# Designing a minibinder against a bacterial carrier domain

The target was a bacterial carrier domain-containing protein, possibly represented here by just one of its domains. The binding site was mostly helical, with contributions from loops, and consisted of a hydrophobic patch bordered largely by acidic side chains.

Target sequence: MPDSTKLEHRIAALFSDKLNVQVPSLETDLIETGLVDSLTFVEFLAHLEQDFAIHVSLEDLEIDHFRTITSIAAFVATKSHNGIRASARK

Starting minibinder, 93 residues: SEREERRAIFQNQLRFFVLVRKYVEAEVSPAALPSTSERVYRRLRREEARFQRAGGRVKDLPAFFARVSRQVRRMVERAKAGGDGEEDDEDDQ

The predicted pose of the binder on its target:
Amino acid sequence: MPDSTKLEHRIAALFSDKLNVQVPSLETDLIETGLVDSLTFVEFLAHLEQDFAIHVSLEDLEIDHFRTITSIAAFVATKSHNGIRASARK
Amino acid sequence: SEREERRAIFQNQLRFFVLVRKYVEAEVSPAALPSTSERVYRRLRREEARFQRAGGRVKDLPAFFARVSRQVRRMVERAKAGGDGEEDDEDDQ
């Protein structure tokens, strides 16, 4: 399984390197602080999809799941494990 | 509450802007796509700022989406007709 700390670091680097946004902590609420507006978030999603080879559908765009770097990393981990057997139990 | 309203505006605008991006990418040729995308992005920035300055609420979003959609369609149609370098200044109504 991917290390969540590594995912969080890579996501923080996307904000700093691609969007020139310095996020103070992994738990900072990106929306309430105003660090990221909706249009900048669209740009972030494009980088996220490219860098992690995932697809973010309209159904995935529940903003409460993207408020913090920690929650974004959890989302990426879920999408990266696409292909887990339909039932983990037999 | 004001927090719930701000969240709803952010969520709906985010979904709308993603749809606009996909529409432009689907309709515009690869050759015209970089310049057209840049012009559309600048228009979205201006319209979002205008919405915020006007104190836009959730109830104002349908009008915002309708206005922006018309502007984007015109820009895309110009790009498809080969006019990819011209500024559109007719949408200030």

The patch included target Ile31, Leu39, Phe41, Val42, Leu58, Leu61 and Ile63, with Ser38 among them and Glu32, Asp37, Glu43 and Glu49 around them. The binder met it with its first two helices.

All structures and outcomes here came from computation, so the verdicts reflect predicted interface scores and no measured affinity. Each round started from the best design so far, the incumbent, and was compared with it.

## Round 1: position 10

Aspartate went in place of binder Phe10, a first-helix residue that lay against target Ile31, Asp37, Ser38, Phe41 and Ile63. Predicted binding was reduced, and the starting design remained the incumbent. The binder adopted a different pose in which Asp10 had no lasting contact with the target. A short, charged side chain was probably a poor match for a mostly greasy spot that already had an acid beside it.

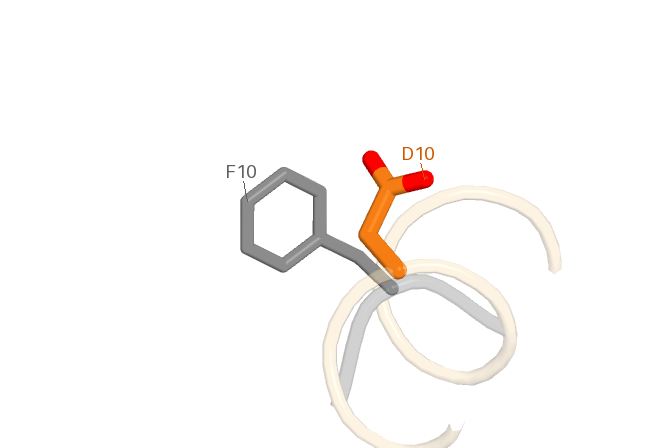
Aspartate (orange) in place of Phe10 (gray), with the old binder overlaid on the new pose; target residues are blue in close-ups, though none is near enough to appear here. Throughout, dashed lines are the polar contacts of just the one model drawn; some don't hold up in repeat predictions, and the text doesn't count them.

## Round 2: position 14

This round put phenylalanine in place of binder Leu14, which touched target Phe41 and Val42 one helical turn further along. The variant came out behind in the prediction and was dropped. It could not be placed reliably on the target, so its contacts were uncertain. A rigid ring may have fitted less easily than leucine.

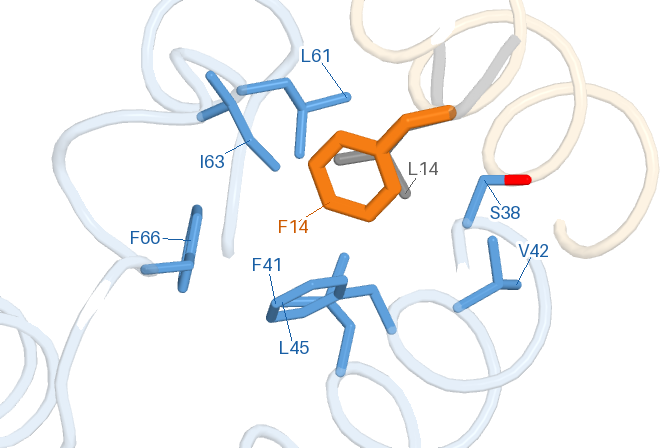
Phenylalanine in place of Leu14, with target Phe41, Val42, Leu45 and Leu61.

## Round 3: positions 10 and 17

Two binder substitutions came together: alanine in place of Phe10, which covered the area around target Ile31, Phe41 and Ile63, and tyrosine in place of Phe17, which rested against target Ser38 and Leu39. The pair was inferior by the score and was not kept. No dependable binding mode emerged. Alanine removed much hydrophobic surface and tyrosine added a polar hydroxyl, but their effects could not be separated.

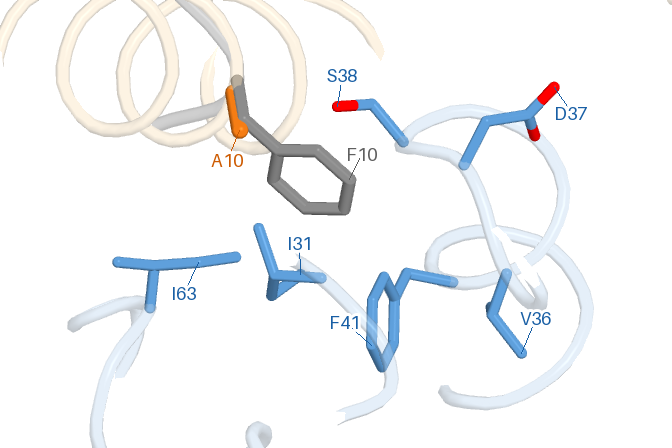
Alanine in place of Phe10, with target Ile31, Asp37, Ser38, Phe41 and Ile63.

## Round 4: position 10

Leucine was tried in place of binder Phe10, the ring spanning target Ile31, Asp37, Ser38, Phe41 and Ile63. Predicted binding was essentially unchanged, and phenylalanine stayed. Leu10 still reached Ile31, Ser38 and Ile63, but not Asp37 or Phe41. Elsewhere, binder Val18 lost target Leu58 and binder Glu48 lost its hydrogen bond to Ser38, while binder Gln11 gained contact with target Glu62. Alongside the aspartate result, this suggested that hydrophobic bulk mattered more here than aromaticity.

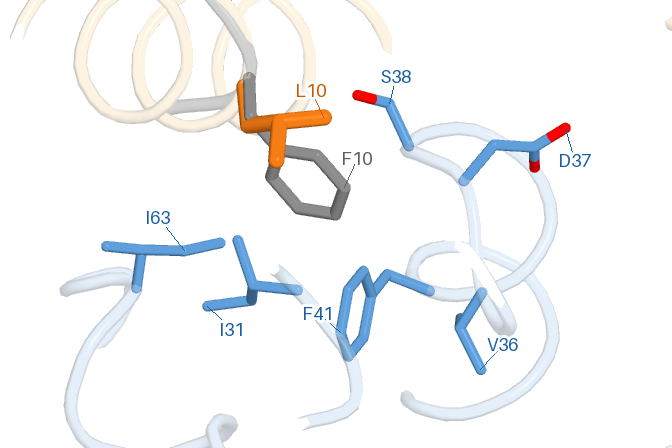
Leucine in place of Phe10, with target Ile31, Ser38, Phe41 and Ile63.

## Round 5: position 15

Tyrosine went in place of binder Arg15, which leaned on target Leu61 and hydrogen-bonded to its backbone. The modelled interaction stayed about as strong, so the incumbent stood. Tyr15 reproduced both contacts. The positive charge therefore seemed dispensable when another long side chain could supply nonpolar surface and a hydrogen bond.

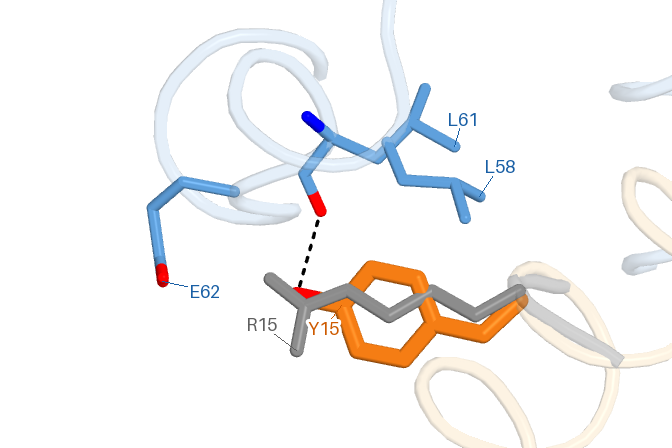
Tyrosine in place of Arg15, with target Leu58, Leu61 and Glu62.

## Round 6: position 44

In the binder's second helix, isoleucine went in place of Leu44, a neighbor of target Leu39. The substitution was predicted to destabilize the complex and was discarded. Ile44 still touched Leu39, and binder Arg21 even gained contact with target Val42, so the contacts did not explain the loss. Isoleucine branches nearer the backbone and favors helices less than leucine does, which may have contributed.

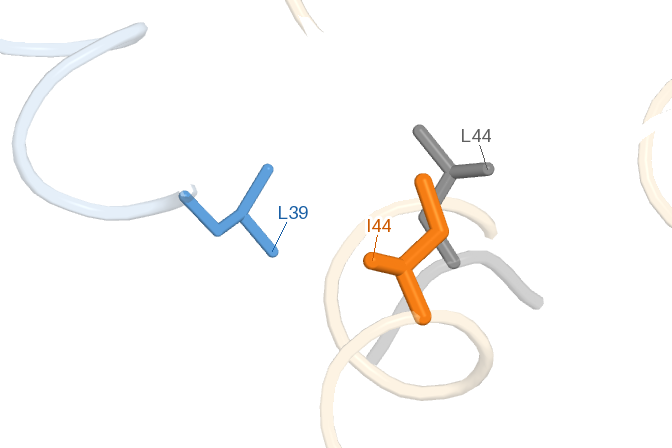
Isoleucine in place of Leu44, beside target Leu39.

## Round 7: position 17

Glutamate was introduced in place of binder Phe17, whose ring sat against target Ser38 and Leu39. Predicted binding was greatly reduced, and the incumbent was retained. The variant's position on the target was uncertain. Stripping a hydrophobic cover from Leu39 and bringing a negative charge to an already acidic surface were both plausible causes.

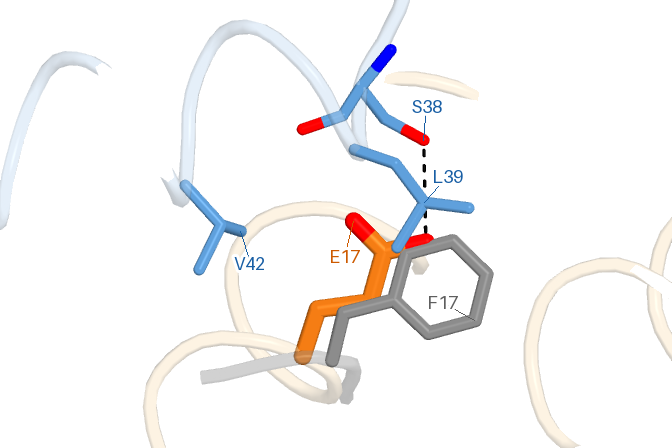
Glutamate in place of Phe17, with target Ser38, Leu39 and Val42.

## Round 8: position 18

This round put phenylalanine in place of binder Val18, a first-helix residue touching target Val42, Leu58 and Leu61. The modelled interaction got stronger, and the variant became the incumbent. Phe18 kept Leu58 and Leu61 and reached loop residue Ser57, while giving up Val42. Binder Arg21 picked up Val42, and binder Arg15 gained Leu58. The larger side chain probably filled space that valine had left open at this end of the patch.

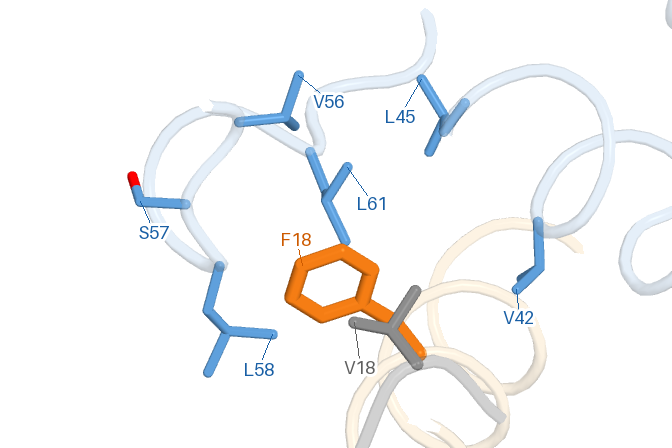
Phenylalanine in place of Val18, with target Val42, Ser57, Leu58 and Leu61.

## Round 9: position 14

Tryptophan went in place of binder Leu14, which in the Phe18 incumbent contacted target Phe41. The design came out behind in the prediction, so leucine stayed. Yet Trp14 touched much more of the target: Ser38, Phe41, Leu45, Leu61, Glu62, Ile63 and Phe66. Extra contacts need not mean a good fit. As with phenylalanine here, the ring may have crowded the middle of the interface.

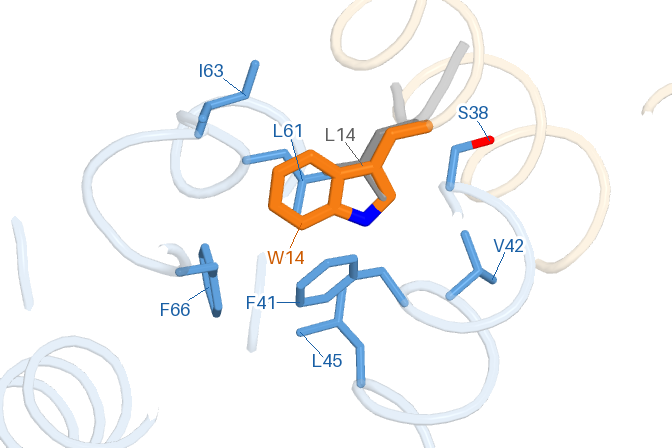
Tryptophan in place of Leu14, with target Phe41, Leu45, Leu61, Ile63 and Phe66.

## Round 10: position 11

Histidine was tried in place of binder Gln11, which lay against target Ile63 and hydrogen-bonded to the backbone of Leu61 and Ile63. The two designs were about level by the score, and the incumbent stood. His11 only grazed those residues. Salt bridges from binder Arg6 to target Glu32 and binder Arg7 to target Asp64 also disappeared, as did the hydrogen bond from binder Arg15 to Leu61. These polar contacts apparently contributed little net benefit.

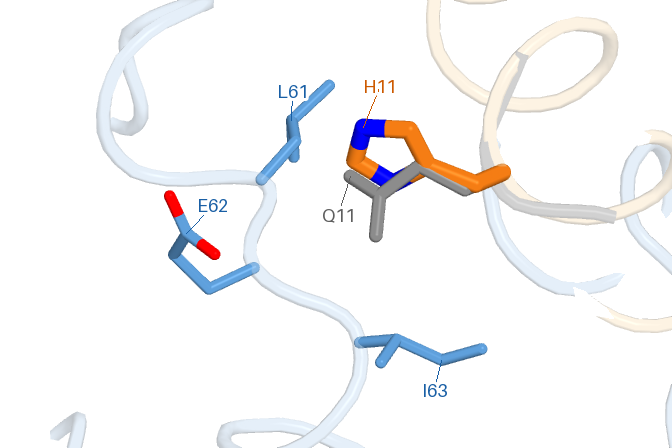
Histidine in place of Gln11, with target Leu61, Glu62 and Ile63.

## Round 11: position 11

Leucine went in place of binder Gln11, the residue touching target Ile63 and bonding to the backbone there and at Leu61. Predicted binding was improved, and Leu11 joined Phe18 in the incumbent. Leucine kept the Ile63 contact without the hydrogen bonds. Binder Phe10 gained a backbone hydrogen bond to target Ser38, while binder Arg7 lost its salt bridge to target Asp64. A nonpolar partner probably suited Ile63 better, since burying glutamine means stripping water from its amide.

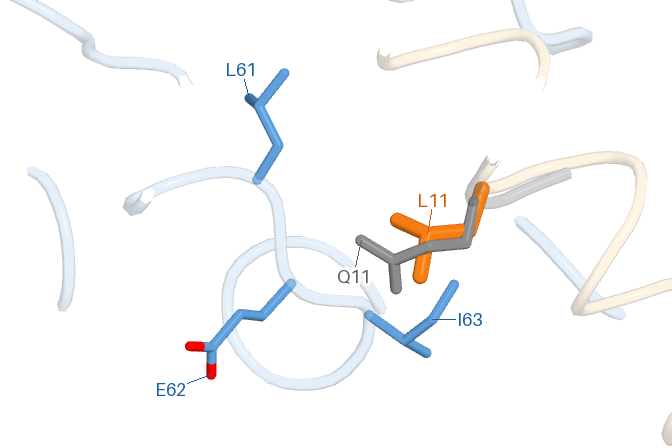
Leucine in place of Gln11, with target Leu61, Glu62 and Ile63.

## Round 12: positions 13 and 14

The binder received leucine in place of Gln13, which only brushed target Ser38, and tryptophan in place of Leu14, which contacted target Phe41. Together they were predicted to destabilize the complex, and neither was kept. Leu13 remained marginal, while Trp14 spread across Ser38, Phe41, Leu45, Leu61, Glu62 and Phe66. Binder Phe18 gained target Leu45, and binder Arg45 traded a hydrogen bond to target Thr40 for a salt bridge with Glu43. Round 9 made tryptophan the likelier cause, though this pair could not establish that.

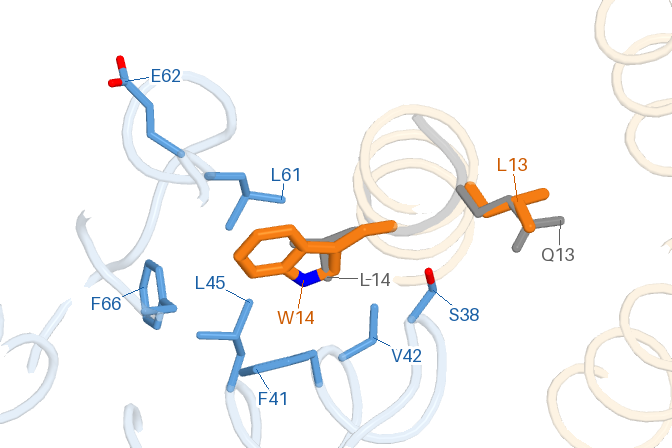
Leucine in place of Gln13 and tryptophan in place of Leu14, with target Ser38, Phe41, Leu45 and Leu61.

## Round 13: position 14

Tryptophan alone went in place of binder Leu14, the partner of target Phe41, this time with Leu11 present. The modelled interaction got weaker, leaving the incumbent as it was. Trp14 reached Ser38, Phe41, Leu45, Leu61 and Phe66. Binder Phe10 lost its backbone hydrogen bond to Ser38, although other contacts appeared, including a salt bridge from binder Lys22 to target Glu49. Tryptophan was thus enough to cause a predicted loss without Leu13, again consistent with crowding.

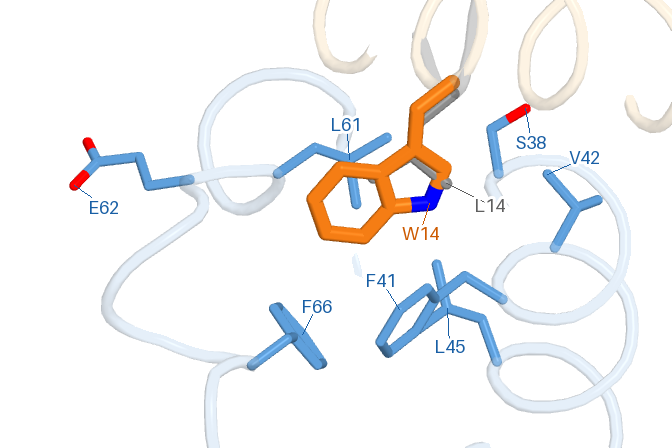
Tryptophan in place of Leu14, with target Ser38, Phe41, Leu45, Leu61 and Phe66.

## Round 14: positions 48 and 52

Two substitutions fell in the binder's second helix: methionine in place of Glu48, which sat close to the likewise negative target Asp37, and leucine in place of Gln52, which had no persistent target contact. The variant was superior by the score, and both were carried forward. Met48 lay against Asp37 and Leu39, while Leu52 stayed off the target. Binder Lys22 gained a salt bridge to target Glu49, and binder Phe10 lost its backbone hydrogen bond to Ser38. Replacing charge repulsion with nonpolar contact was a plausible explanation, but neither substitution was tested alone.

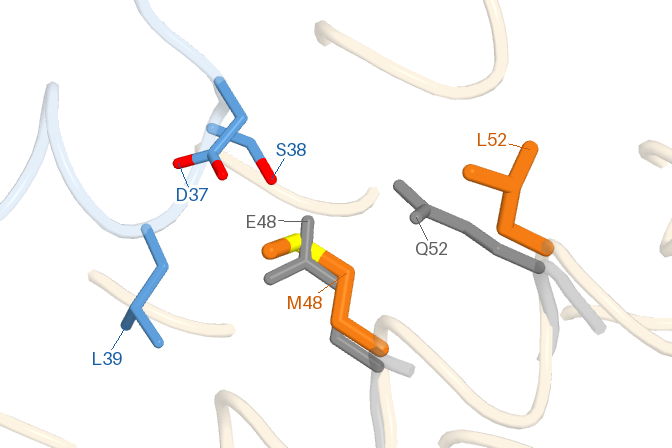
Methionine in place of Glu48 and leucine in place of Gln52, with target Asp37, Ser38 and Leu39.

## Round 15: position 17

Threonine went in place of binder Phe17, which by now covered target Ser38, Leu39 and Val42. Predicted binding was reduced, so phenylalanine remained. Thr17 hydrogen-bonded to Ser38 and still touched Leu39 and Val42. However, binder Arg21 lost target Ala46, and both Arg21 and binder Lys22 lost their salt bridges to target Glu49. Together with the glutamate result, this suggested that the position needed a large hydrophobic surface that a hydrogen bond could not replace.

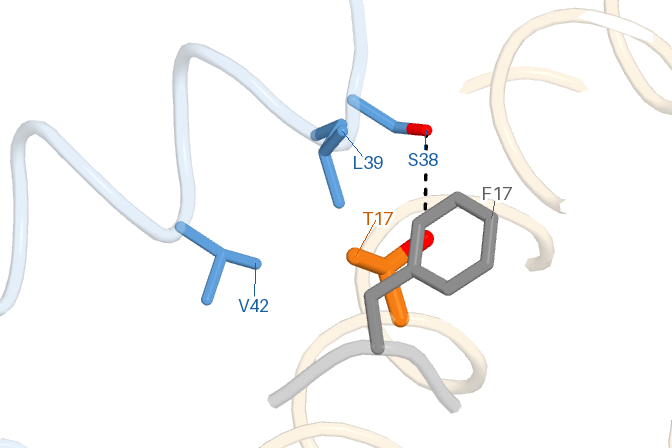
Threonine in place of Phe17, with target Ser38, Leu39 and Val42.

## Round 16: positions 15 and 41

This round combined isoleucine in place of binder Arg15 with leucine in place of binder Tyr41. Arg15 touched target Leu58 and Leu61 and hydrogen-bonded to the Leu61 backbone, while Tyr41 touched target Leu39 and Glu43 and hydrogen-bonded to the latter. The pair came out behind in the prediction and was dropped. Ile15 retained only its nonpolar contact with Leu61, and Leu41 touched both former partners without the hydrogen bond. Shorter reach and lost hydrogen bonding at either position could have been responsible.

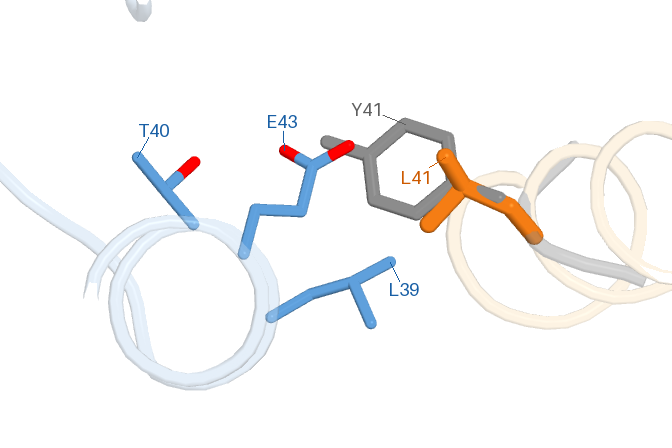
Leucine in place of binder Tyr41, with target Leu39, Thr40 and Glu43.

## Round 17: positions 11 and 21

Valine went in place of binder Leu11, which contacted target Ile63, and lysine in place of binder Arg21, which lay along target Val42 and Ala46 and formed a salt bridge with Glu49. The modelled interaction got much weaker, and the incumbent held. Val11 still touched Ile63, but Lys21 had entirely different partners: it contacted Leu58 and Glu59, hydrogen-bonded to the Glu59 backbone and formed a salt bridge with Glu62. This suggested that the binder had shifted despite the conservative chemistry, though the effect could not be assigned to either substitution.

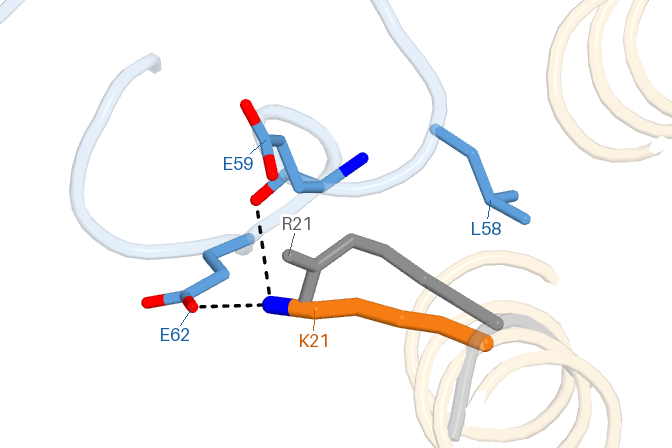
Lysine in place of Arg21, with the old binder overlaid on the new pose and target Leu58, Glu59 and Glu62 drawn.

## The best design

The round 14 design was the best overall. It carried leucine in place of Gln11, phenylalanine in place of Val18, methionine in place of Glu48 and leucine in place of Gln52. It came out far ahead of the start in the prediction, with a confidently modelled interface.

Final sequence: SEREERRAIFLNQLRFFFLVRKYVEAEVSPAALPSTSERVYRRLRREMARFLRAGGRVKDLPAFFARVSRQVRRMVERAKAGGDGEEDDEDDQ

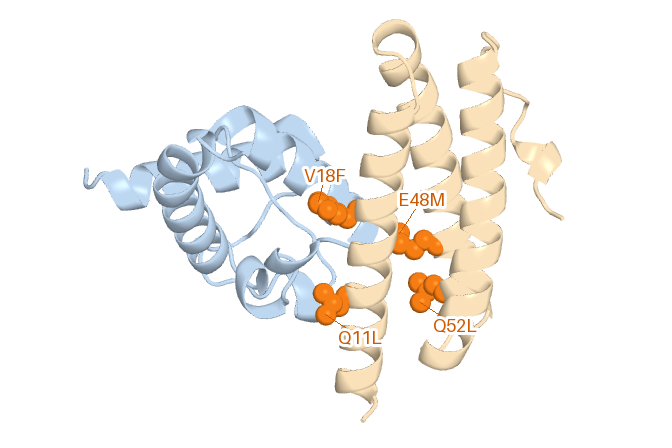
The whole final complex, with the target in pale blue, the binder in pale orange and the side chains that differ from the start as orange spheres.

## What this target wanted from a binder

The predictions favored a hydrophobic stripe along the binder's first helix, sized position by position. Position 10 took phenylalanine or leucine against target Ile31 and Ile63, and position 11 preferred leucine to glutamine beside Ile63. Position 14 preferred leucine against target Phe41. Phenylalanine was favored at 17, over target Leu39 and Val42, and at 18, against target Leu58 and Leu61.

In the second helix, the predictions favored covering target Leu39 with Leu44 and Met48, although Met48 was only assessed together with Leu52. At the edges, position 15 accepted arginine or tyrosine, both able to hydrogen-bond to the target Leu61 backbone. Binder Arg21 and Tyr41, paired with target Glu49 and Glu43, looked worth keeping, though each was only changed as part of a pair.

The predictions disfavored acids at binder positions 10 and 17, a small polar residue at 17, aromatic rings at 14 and isoleucine at 44. An acid at 48, facing target Asp37, was probably also best avoided. Overall, they favored nonpolar side chains that fitted the patch over those that merely touched more of it.